Designing a nanobody against a dioxygenase ferredoxin subunit

A tryptophan stands out at this site. It sits on a strand, with a phenylalanine and a valine on a neighboring strand, while glutamate and arginine side chains add charge nearby. The protein is the anthranilate 1,2-dioxygenase ferredoxin subunit from Blastopirellula, or possibly one domain of it. Every structure and binding effect here is inferred by computation, not observed in an experiment.

The target: MFVPLARREDLLPHEVLFRVCGEEWIGLYQLGGQVFAIDARCPHAGALLTRGEVCDGVLSCPIHHWRFRLSDGKYLDEDAPRHDLRMFPIRVVDGQIEVDLPEA

The starting nanobody: QVQLQESGGGLVQPGGSLRLSCAASGDISKIVILGWYRQSPGKQRELVATIFLGEKGNHVYSVKGRFTISRENAKNAWYLQMNSLKPEDTGVYYCHALTRNDVDSWGQGTQVTVSS

The two are predicted to dock like this:
């Protein structure tokens, strides 16, 4: 179900927005004008990924420095798809970033 | 706004234990993540333990097995139990809260010194 989580204008370059909706912990990022939504909880440990660094579209977990490509969530430190970051589909409708979240 | 105050720091010998307390006031119902960080001399502030406050249950994480974070049922306080302390654990310990509006709050810090 698509849920409005932020206004598009509030997501500035090099910034992240953090949102909690139901049981989902969401990070919103912008790369090259495109919006991406991630599960803000690192799949390795209970770190908050929105406190990690982003360089050239690569997010580094602030705790153990696991690296993820933001465009598709791919875990980059080894060939291990089970460690890929969970991503959410998004759309921008009437200046709102809407994110497709599971129903509880 | 959320205000945080730590207590329970002090001097302890290696192998000893301390229990740190964090008291929260203000807009505490907005807190979604709470935890403890520390800053050792010459190092950056680092996460020690955290709780993600979910609607169906909490997610608890601690960097070291010697350290345990817990929360008071009244939701106004949380604690860091530190066991088997080592000189490397010396530093200033900060309680932390993050609200659903993405606002961090920090205490002033409490000194923990582990020395023989």
């Amino acid at each position: 179900m698509f849920v409005p989580l932020a206004r598009r204008e509030d997501l500035l370059p090099h910034e992240v927005l953090f949102r909690v909706c139901g049981e989902e912990w969401i990070g919103l990022y912008q790369l090259g004008g495109q919006v991406f939504a991630i599960d803000a909880r690192c799949p390795h440990a209970g770190a908050l990924l929105t406190r990690g660094e982003v360089c050239d579209g690569v997010l580094s977990c602030p705790i153990h420095h696991w690296r993820f490509r933001l465009s598709d969530g791919k875990y980059l430190d080894e060939d291990a798809p089970r460690h890929d970051l969970r991503m959410f589909p998004i759309r921008v409708v009437d200046g709102q970033i809407e994110v497709d979240l599971p129903e509880a | 706004q959320v205000q945080l105050q730590e207590s329970g720091g002090g001097l302890v010998q290696p192998g000893g234990s301390l229990r740190l307390s964090c008291a929260a006031s203000g807009d505490i119902s907005k807190i979604v993540i709470l935890g403890w960080y520390r800053q050792s001399p010459g190092k950056q502030r680092e996460l020690v333990a955290t709780i993600f406050l979910g609607e169906k249950g909490n997610h608890v994480y601690s960097v070291k097995g010697r350290f345990t974070i817990s929360r008071e049922n009244a939701k106004n306080a949380w604690y860091l139990q530190m066991n088997s302390l080592k000189p490397e654990d010396t530093g200033v310990y900060y309680c932390h809260a993050l609200t659903r509006n993405d606002v961090d709050s920090w205490g002033q810090g409490t000194q923990v010194t582990v020395s023989s």

Numbering runs sequentially along each chain, with no antibody scheme. That tryptophan is target W25, and the binder meets it with V32 and I33 from CDR1 and F52 from CDR2. Further along CDR2, E55 and K56 lie against target G22 and E23. In CDR3, L98 and D102 rest on target F18, while D102 and D104 form salt bridges with target R51. Framework residues L47 and Y61 lean on target loops.

All mutations are in the binder. Each trial modifies the baseline, meaning the best design so far, and is compared with it.

Trial 1. F52Y+D102L is computed to be strongly unfavorable. Binder F52 originally nestles among target W25, R41, G46 and L48, and D102 pairs with target R51. The variant has no reliable pose, so we can only infer a cause: a crowded hydroxyl, the missing negative charge, or both.

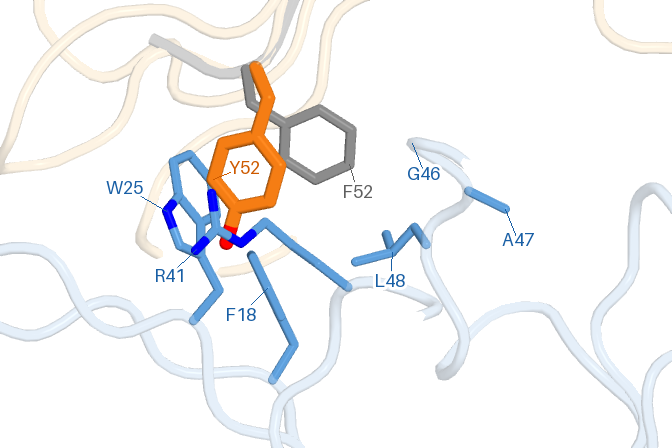
F52Y overlaid on the earlier pose near target W25, G46 and L48, with the old side chain gray, the new one orange and target residues blue. Here and below, any dashes link polar atoms that lie close in one sampled model; the text goes by what most predictions agree on, which may be fewer bonds.

Trial 2. L53R+L98G+R100Y gives a large predicted loss. Binder L53 and R100 only graze the target in the baseline, whereas L98 sits against target F18. Glycine removes that hydrophobic side chain, a plausible cost, although no dependable complex emerges to check.

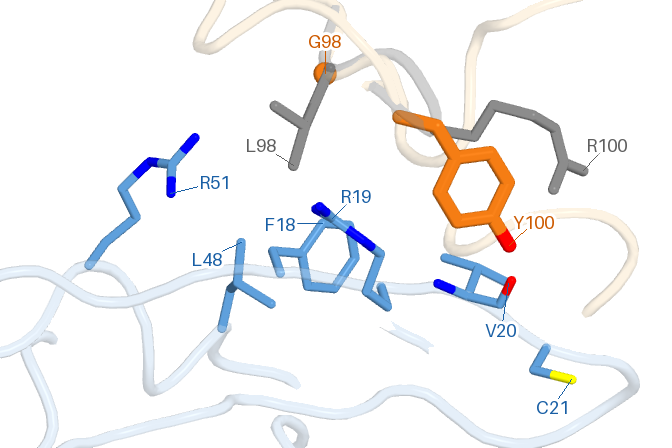
R100Y and L98G overlaid on the earlier pose near target F18 and V20.

Trial 3. With L53I+G54R, the predicted loss is again large. Both CDR2 positions start out just brushing target W25, and the variant finds no settled placement. Glycine allows backbone shapes that other residues resist, so replacing it may distort the loop.

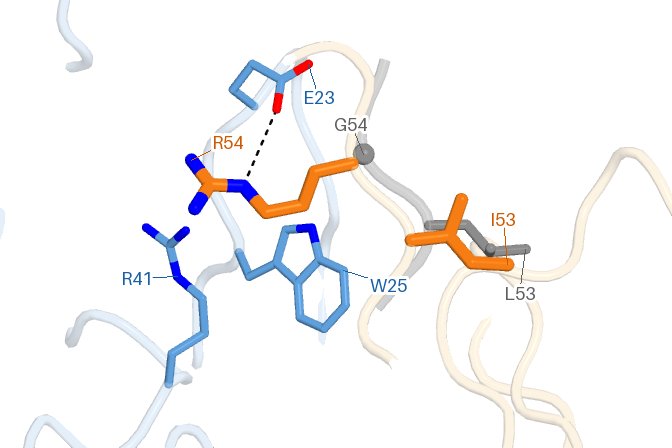
G54R and L53I beside target E23, W25 and R41.

Trial 4. L53F+G54M+D104Y is computed to be highly unfavorable, and its pose is uncertain. It adds bulk at the same lightly touching CDR2 positions and removes the charge that pairs binder D104 with target R51. Either could be responsible.

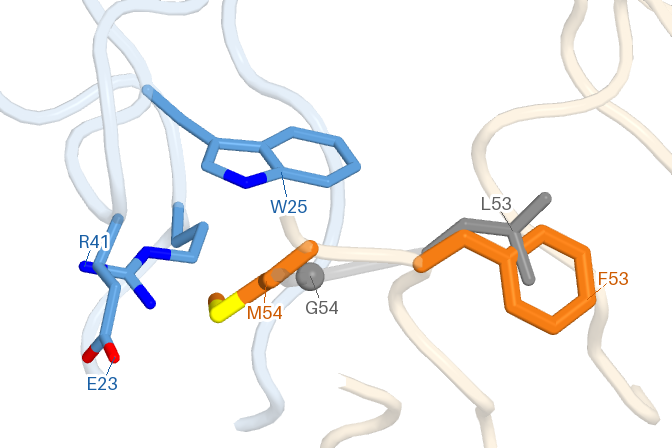
G54M and L53F beside target E23, W25 and R41.

Trial 5. V32T+I33S+G54R brings a steep predicted loss, with no trustworthy pose. Binder V32 and I33 normally cover target V20, W25 and L48, a greasy surface that hydroxyl groups should suit poorly. But G54 changes too, so we cannot single out CDR1.

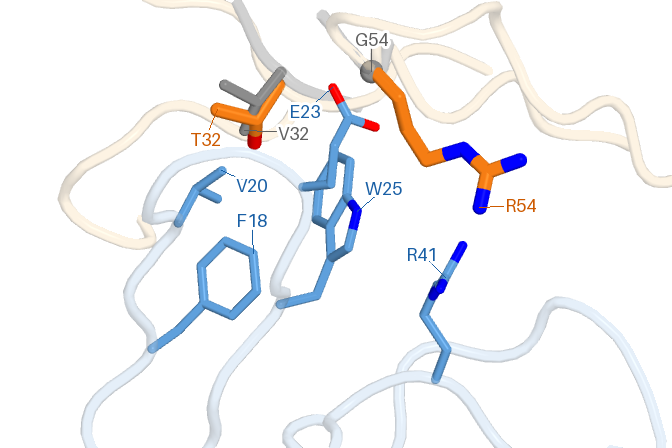
V32T and G54R overlaid on the earlier pose near target V20, E23 and W25.

Trial 6. E55I+K56S is computed to be very unfavorable. Binder E55 sits close to target E23, so removing its like charge might seem helpful. Yet E55 and K56 also make backbone hydrogen bonds with E23, and their side chains may support that arrangement. The new contacts cannot be modelled reliably.

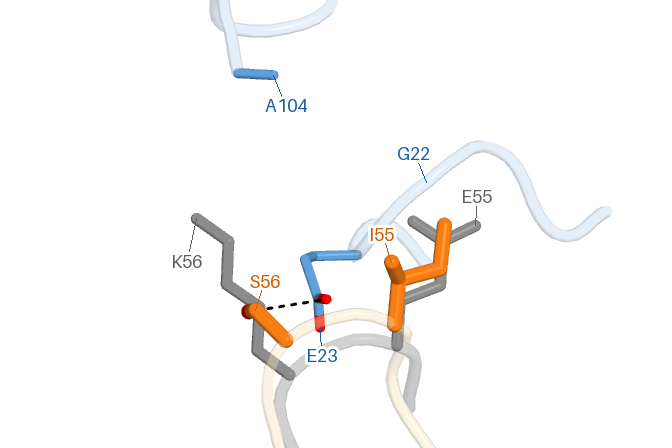
E55I and K56S beside target G22 and E23.

Trial 7. F52Y+E55H+D104Y produces a large predicted loss, again without a credible pose. It alters the ring against target W25, the loop beside target G22 and a salt bridge to target R51 all at once, so their effects cannot be separated.

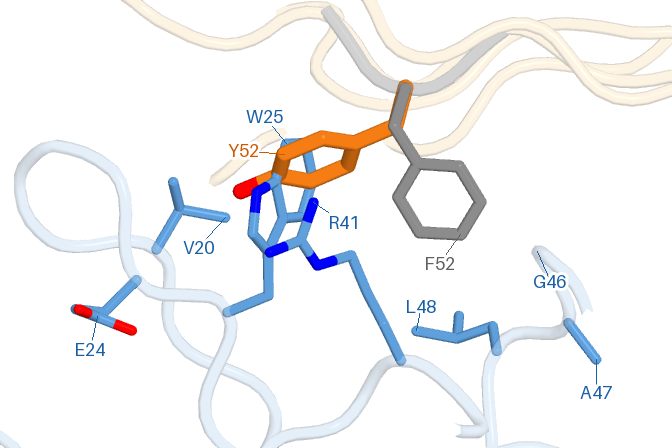
F52Y overlaid on the earlier pose near target W25, R41 and L48.

Trial 8. L53I+D102E is a predicted gain and becomes the baseline. Binder I53 still only brushes target W25, and E102 stays on target F18 but loses the salt bridge, so local contacts do not explain it. Elsewhere, binder V32 leaves W25, but H59 gains a hydrogen bond to target E23, L47 reaches target A47, and E55 no longer crowds E23 with its charge. A small repositioning may be the benefit. With I53 tolerated here, G54R looks the likelier problem in trial 3.

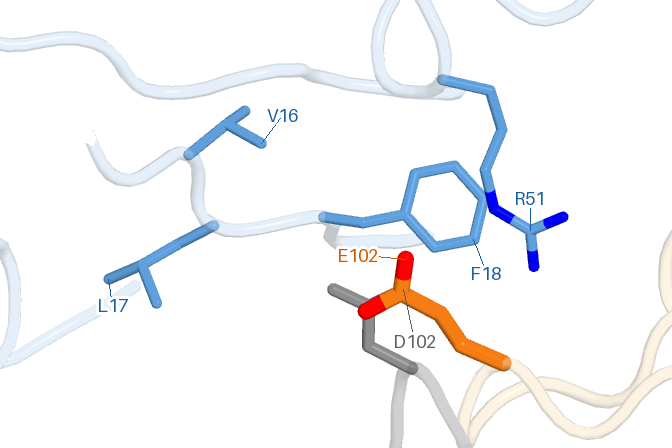
D102E beside target F18 and R51.

Trial 9. V32P+E102D is computed to be sharply unfavorable and yields no convincing complex. The starting design already accommodates aspartate at 102, so suspicion falls on proline, which may bend CDR1 where V32 meets target V20.

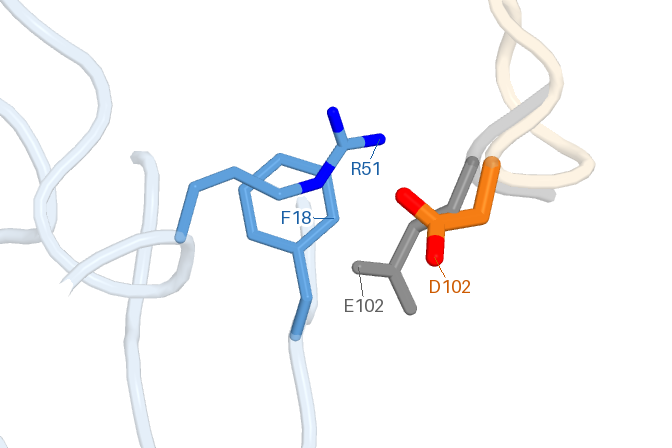
E102D overlaid on the earlier pose near target F18 and R51.

Trial 10. K56R+G57A+E102D is computed to be favorable, and we carry it forward. Binder D102 regains its salt bridge to target R51. R56 keeps lysine's backbone hydrogen bond and packing with target E23, which A57, like glycine, hardly touches. Binder V32 reaches target F18 and E55 bonds backbone to backbone with target G22, while R100 loses a hydrogen bond to target V20. The restored charge pair may help, but it is not isolated.

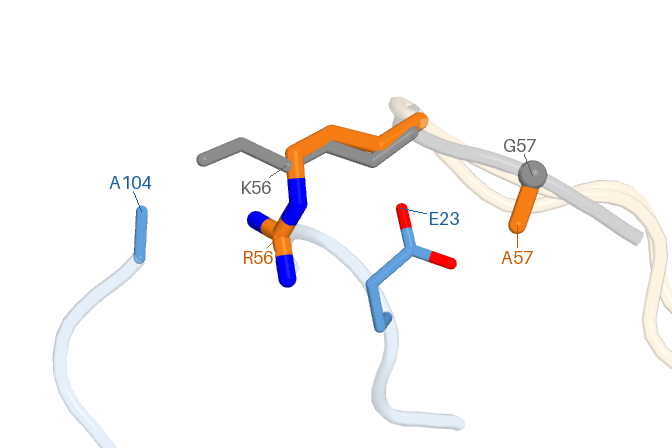
K56R and G57A beside target E23 and A104.

Trial 11. F52Y+G54Y+E55T comes out as a large predicted loss, with its placement unresolved. Binder G54 lies at the edge of target G22, E23 and W25, where a ring might disrupt the hydrogen bonds of neighboring E55. Tyrosine at 52 also recurs in losing designs, though never alone.

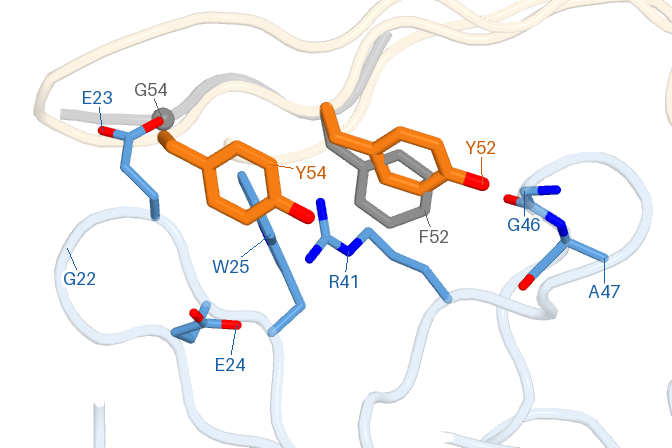
F52Y and G54Y overlaid on the earlier pose near target G22, E23 and W25.

Trial 12. I53L+E55L+R56S is computed to be strongly unfavorable. Here we do have contacts to read. Binder L53 skims target W25 as before, and S56 gains a hydrogen bond to target E23 but stops packing against it. L55 lacks the backbone bond to target G22, and binder H59 and L47 let go of target E23 and A47. The new bond apparently cannot offset this loosening.

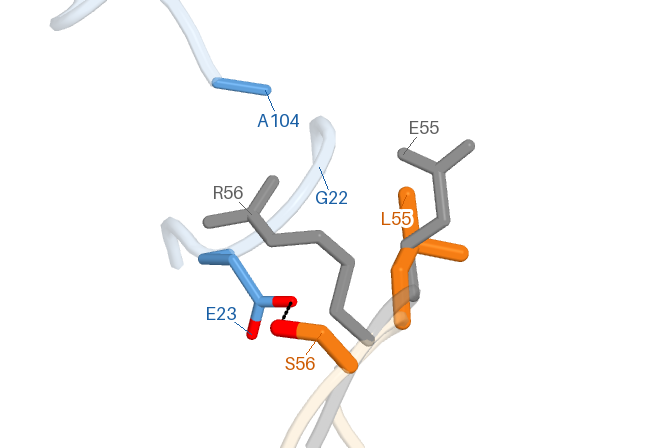
E55L and R56S beside target G22 and E23.

Trial 13. I33L+F52W+A57G delivers a predicted gain and is the new baseline. Binder W52 keeps phenylalanine's contacts, extends to target F18, A40 and L48, and hydrogen bonds to the backbone of target G46. An indole offers both a broader face and an NH donor, which plausibly suits this hydrophobic patch bordered by exposed backbone.

Binder L33 gives up target W25 but keeps L48, and G57 remains peripheral. Binder T50 also bonds to target G46 and R100 settles on target V20, while E55 loses its backbone bond to target G22. Tryptophan is the appealing explanation, but these mutations arrive together.

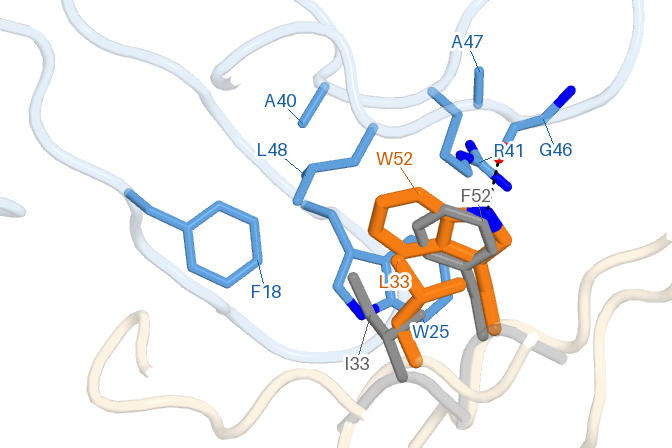
F52W and I33L among target F18, W25, G46 and L48.

Trial 14. R100K+V103F is computed to be roughly neutral, so the baseline stays. Binder K100 only grazes target V20, where arginine packs, and position 103 makes no lasting contact with either side chain. Binder T50 loses its bond to target G46, apparently at little net cost.

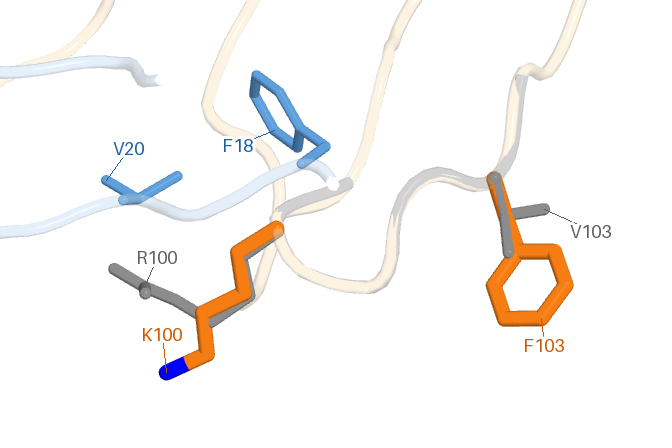
R100K and V103F near target F18 and V20.

Trial 15. G54D+R56G+D104W leads to a heavy predicted loss and no reliable pose. Aspartate brings negative charge near target E23, glycine removes the side chain lying against it, and tryptophan cannot form a salt bridge with target R51. Any of these could hurt.

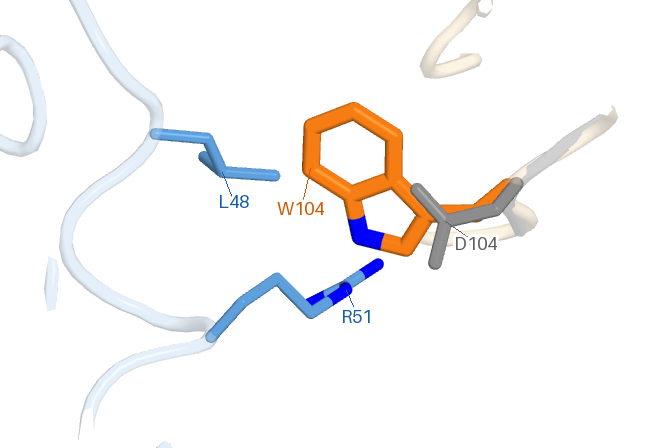
D104W overlaid on the earlier pose near target L48 and R51.

Trial 16. T50F+W52V is computed to be highly unfavorable, leaving the complex ill-defined. Both original side chains can hydrogen bond to the backbone of target G46, and neither replacement can. Valine is probably also too small to span the surface from target F18 to R41.

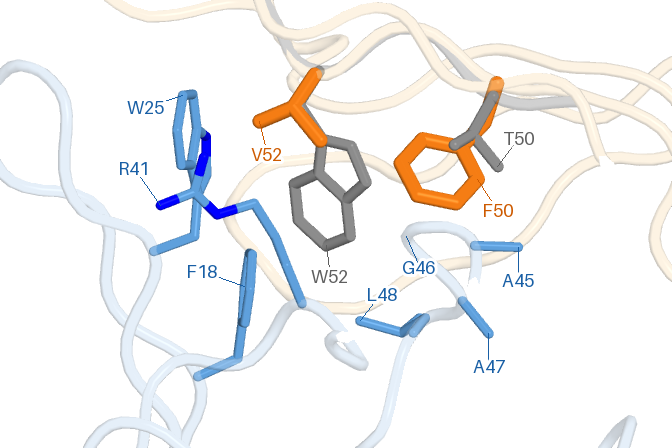
W52V and T50F overlaid on the earlier pose near target W25, G46 and L48.

Trial 17. T50S+L98I+T99I is a large predicted loss. Binder S50 shifts its hydrogen bond from target G46 to A45. I98 keeps target L48 but loses F18, and I99 loses threonine's faint touch on F18. Binder W52 and Y61 also stop packing against target A40 and R41, respectively. Shape seems to matter here, beyond hydrophobicity alone.

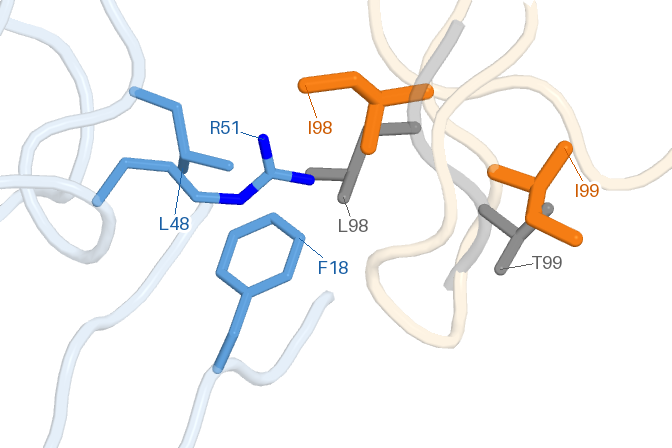
L98I and T99I beside target F18, L48 and R51.

Trial 18. For L98A+T99A+D104G, the predicted loss is severe, and no firm pose emerges. Trimming these CDR3 side chains presumably uncovers target F18 and L48, and it removes a charge partner of target R51.

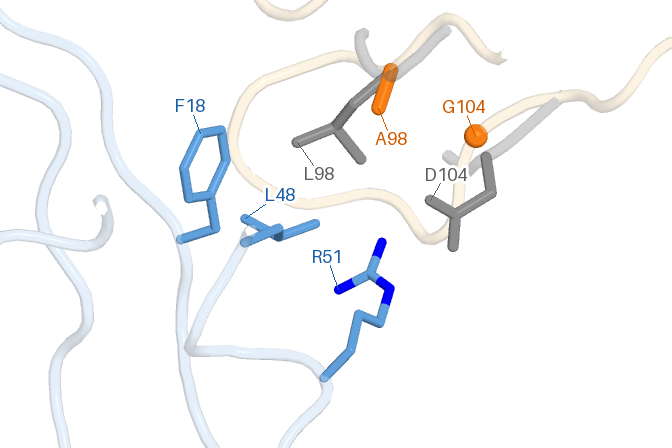
L98A and D104G overlaid on the earlier pose near target F18, L48 and R51.

Trial 19. W52F+E55G+R56K is computed to be strongly unfavorable, with an uncertain pose. Phenylalanine gives up the indole's bond to target G46, and glycine may loosen the loop against target G22 and E23. Earlier baselines accommodate F52 and K56, which points toward E55G, although their surroundings have since changed.

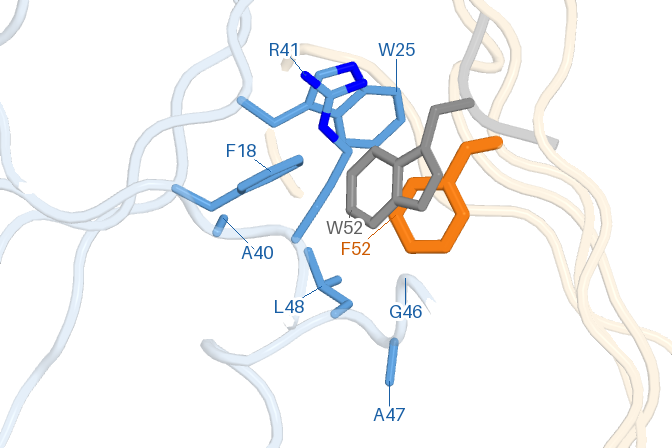
W52F among target F18, W25, G46 and L48.

The best design overall comes from trial 13. It differs from the start by I33L+F52W+L53I+K56R, a large predicted gain, and its interface is modelled with confidence.

The final nanobody: QVQLQESGGGLVQPGGSLRLSCAASGDISKIVLLGWYRQSPGKQRELVATIWIGERGNHVYSVKGRFTISRENAKNAWYLQMNSLKPEDTGVYYCHALTRNDVDSWGQGTQVTVSS

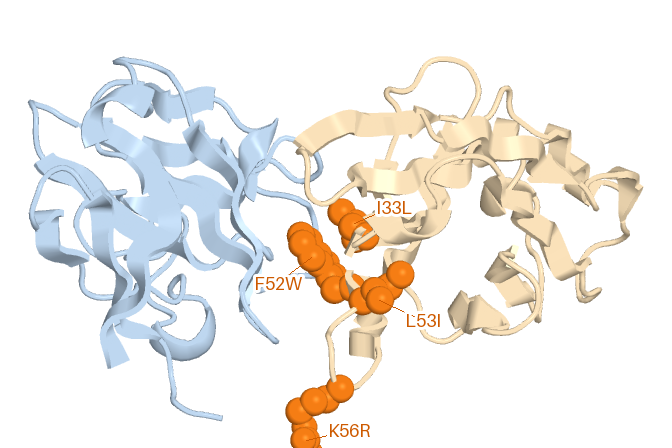
The final complex, with the target pale blue, the binder pale orange and side chains that differ from the start as orange spheres.

So what does this target want? The predictions favor a broad aromatic at binder position 52, preferably tryptophan, covering target F18, W25 and L48 and bonding to the G46 backbone. Around it they favor aliphatic side chains at 32 and 33, leucine at 98, and threonine at 50, with framework L47 and Y61 against the target's loops.

At the edges, they favor binder E55, a long basic residue at 56 and H59 around target E23. Aspartates at 102 and 104 face target R51, although one improved design does without the salt bridge from 102. Positions 100 and 103 appear more forgiving.

The predictions disfavor tyrosine or valine at 52, polar residues or proline at the CDR1 contacts, and replacing G54, E55, L98 or D104. Because every trial combines mutations, these warnings rest on combinations, and no single substitution is shown to be the cause.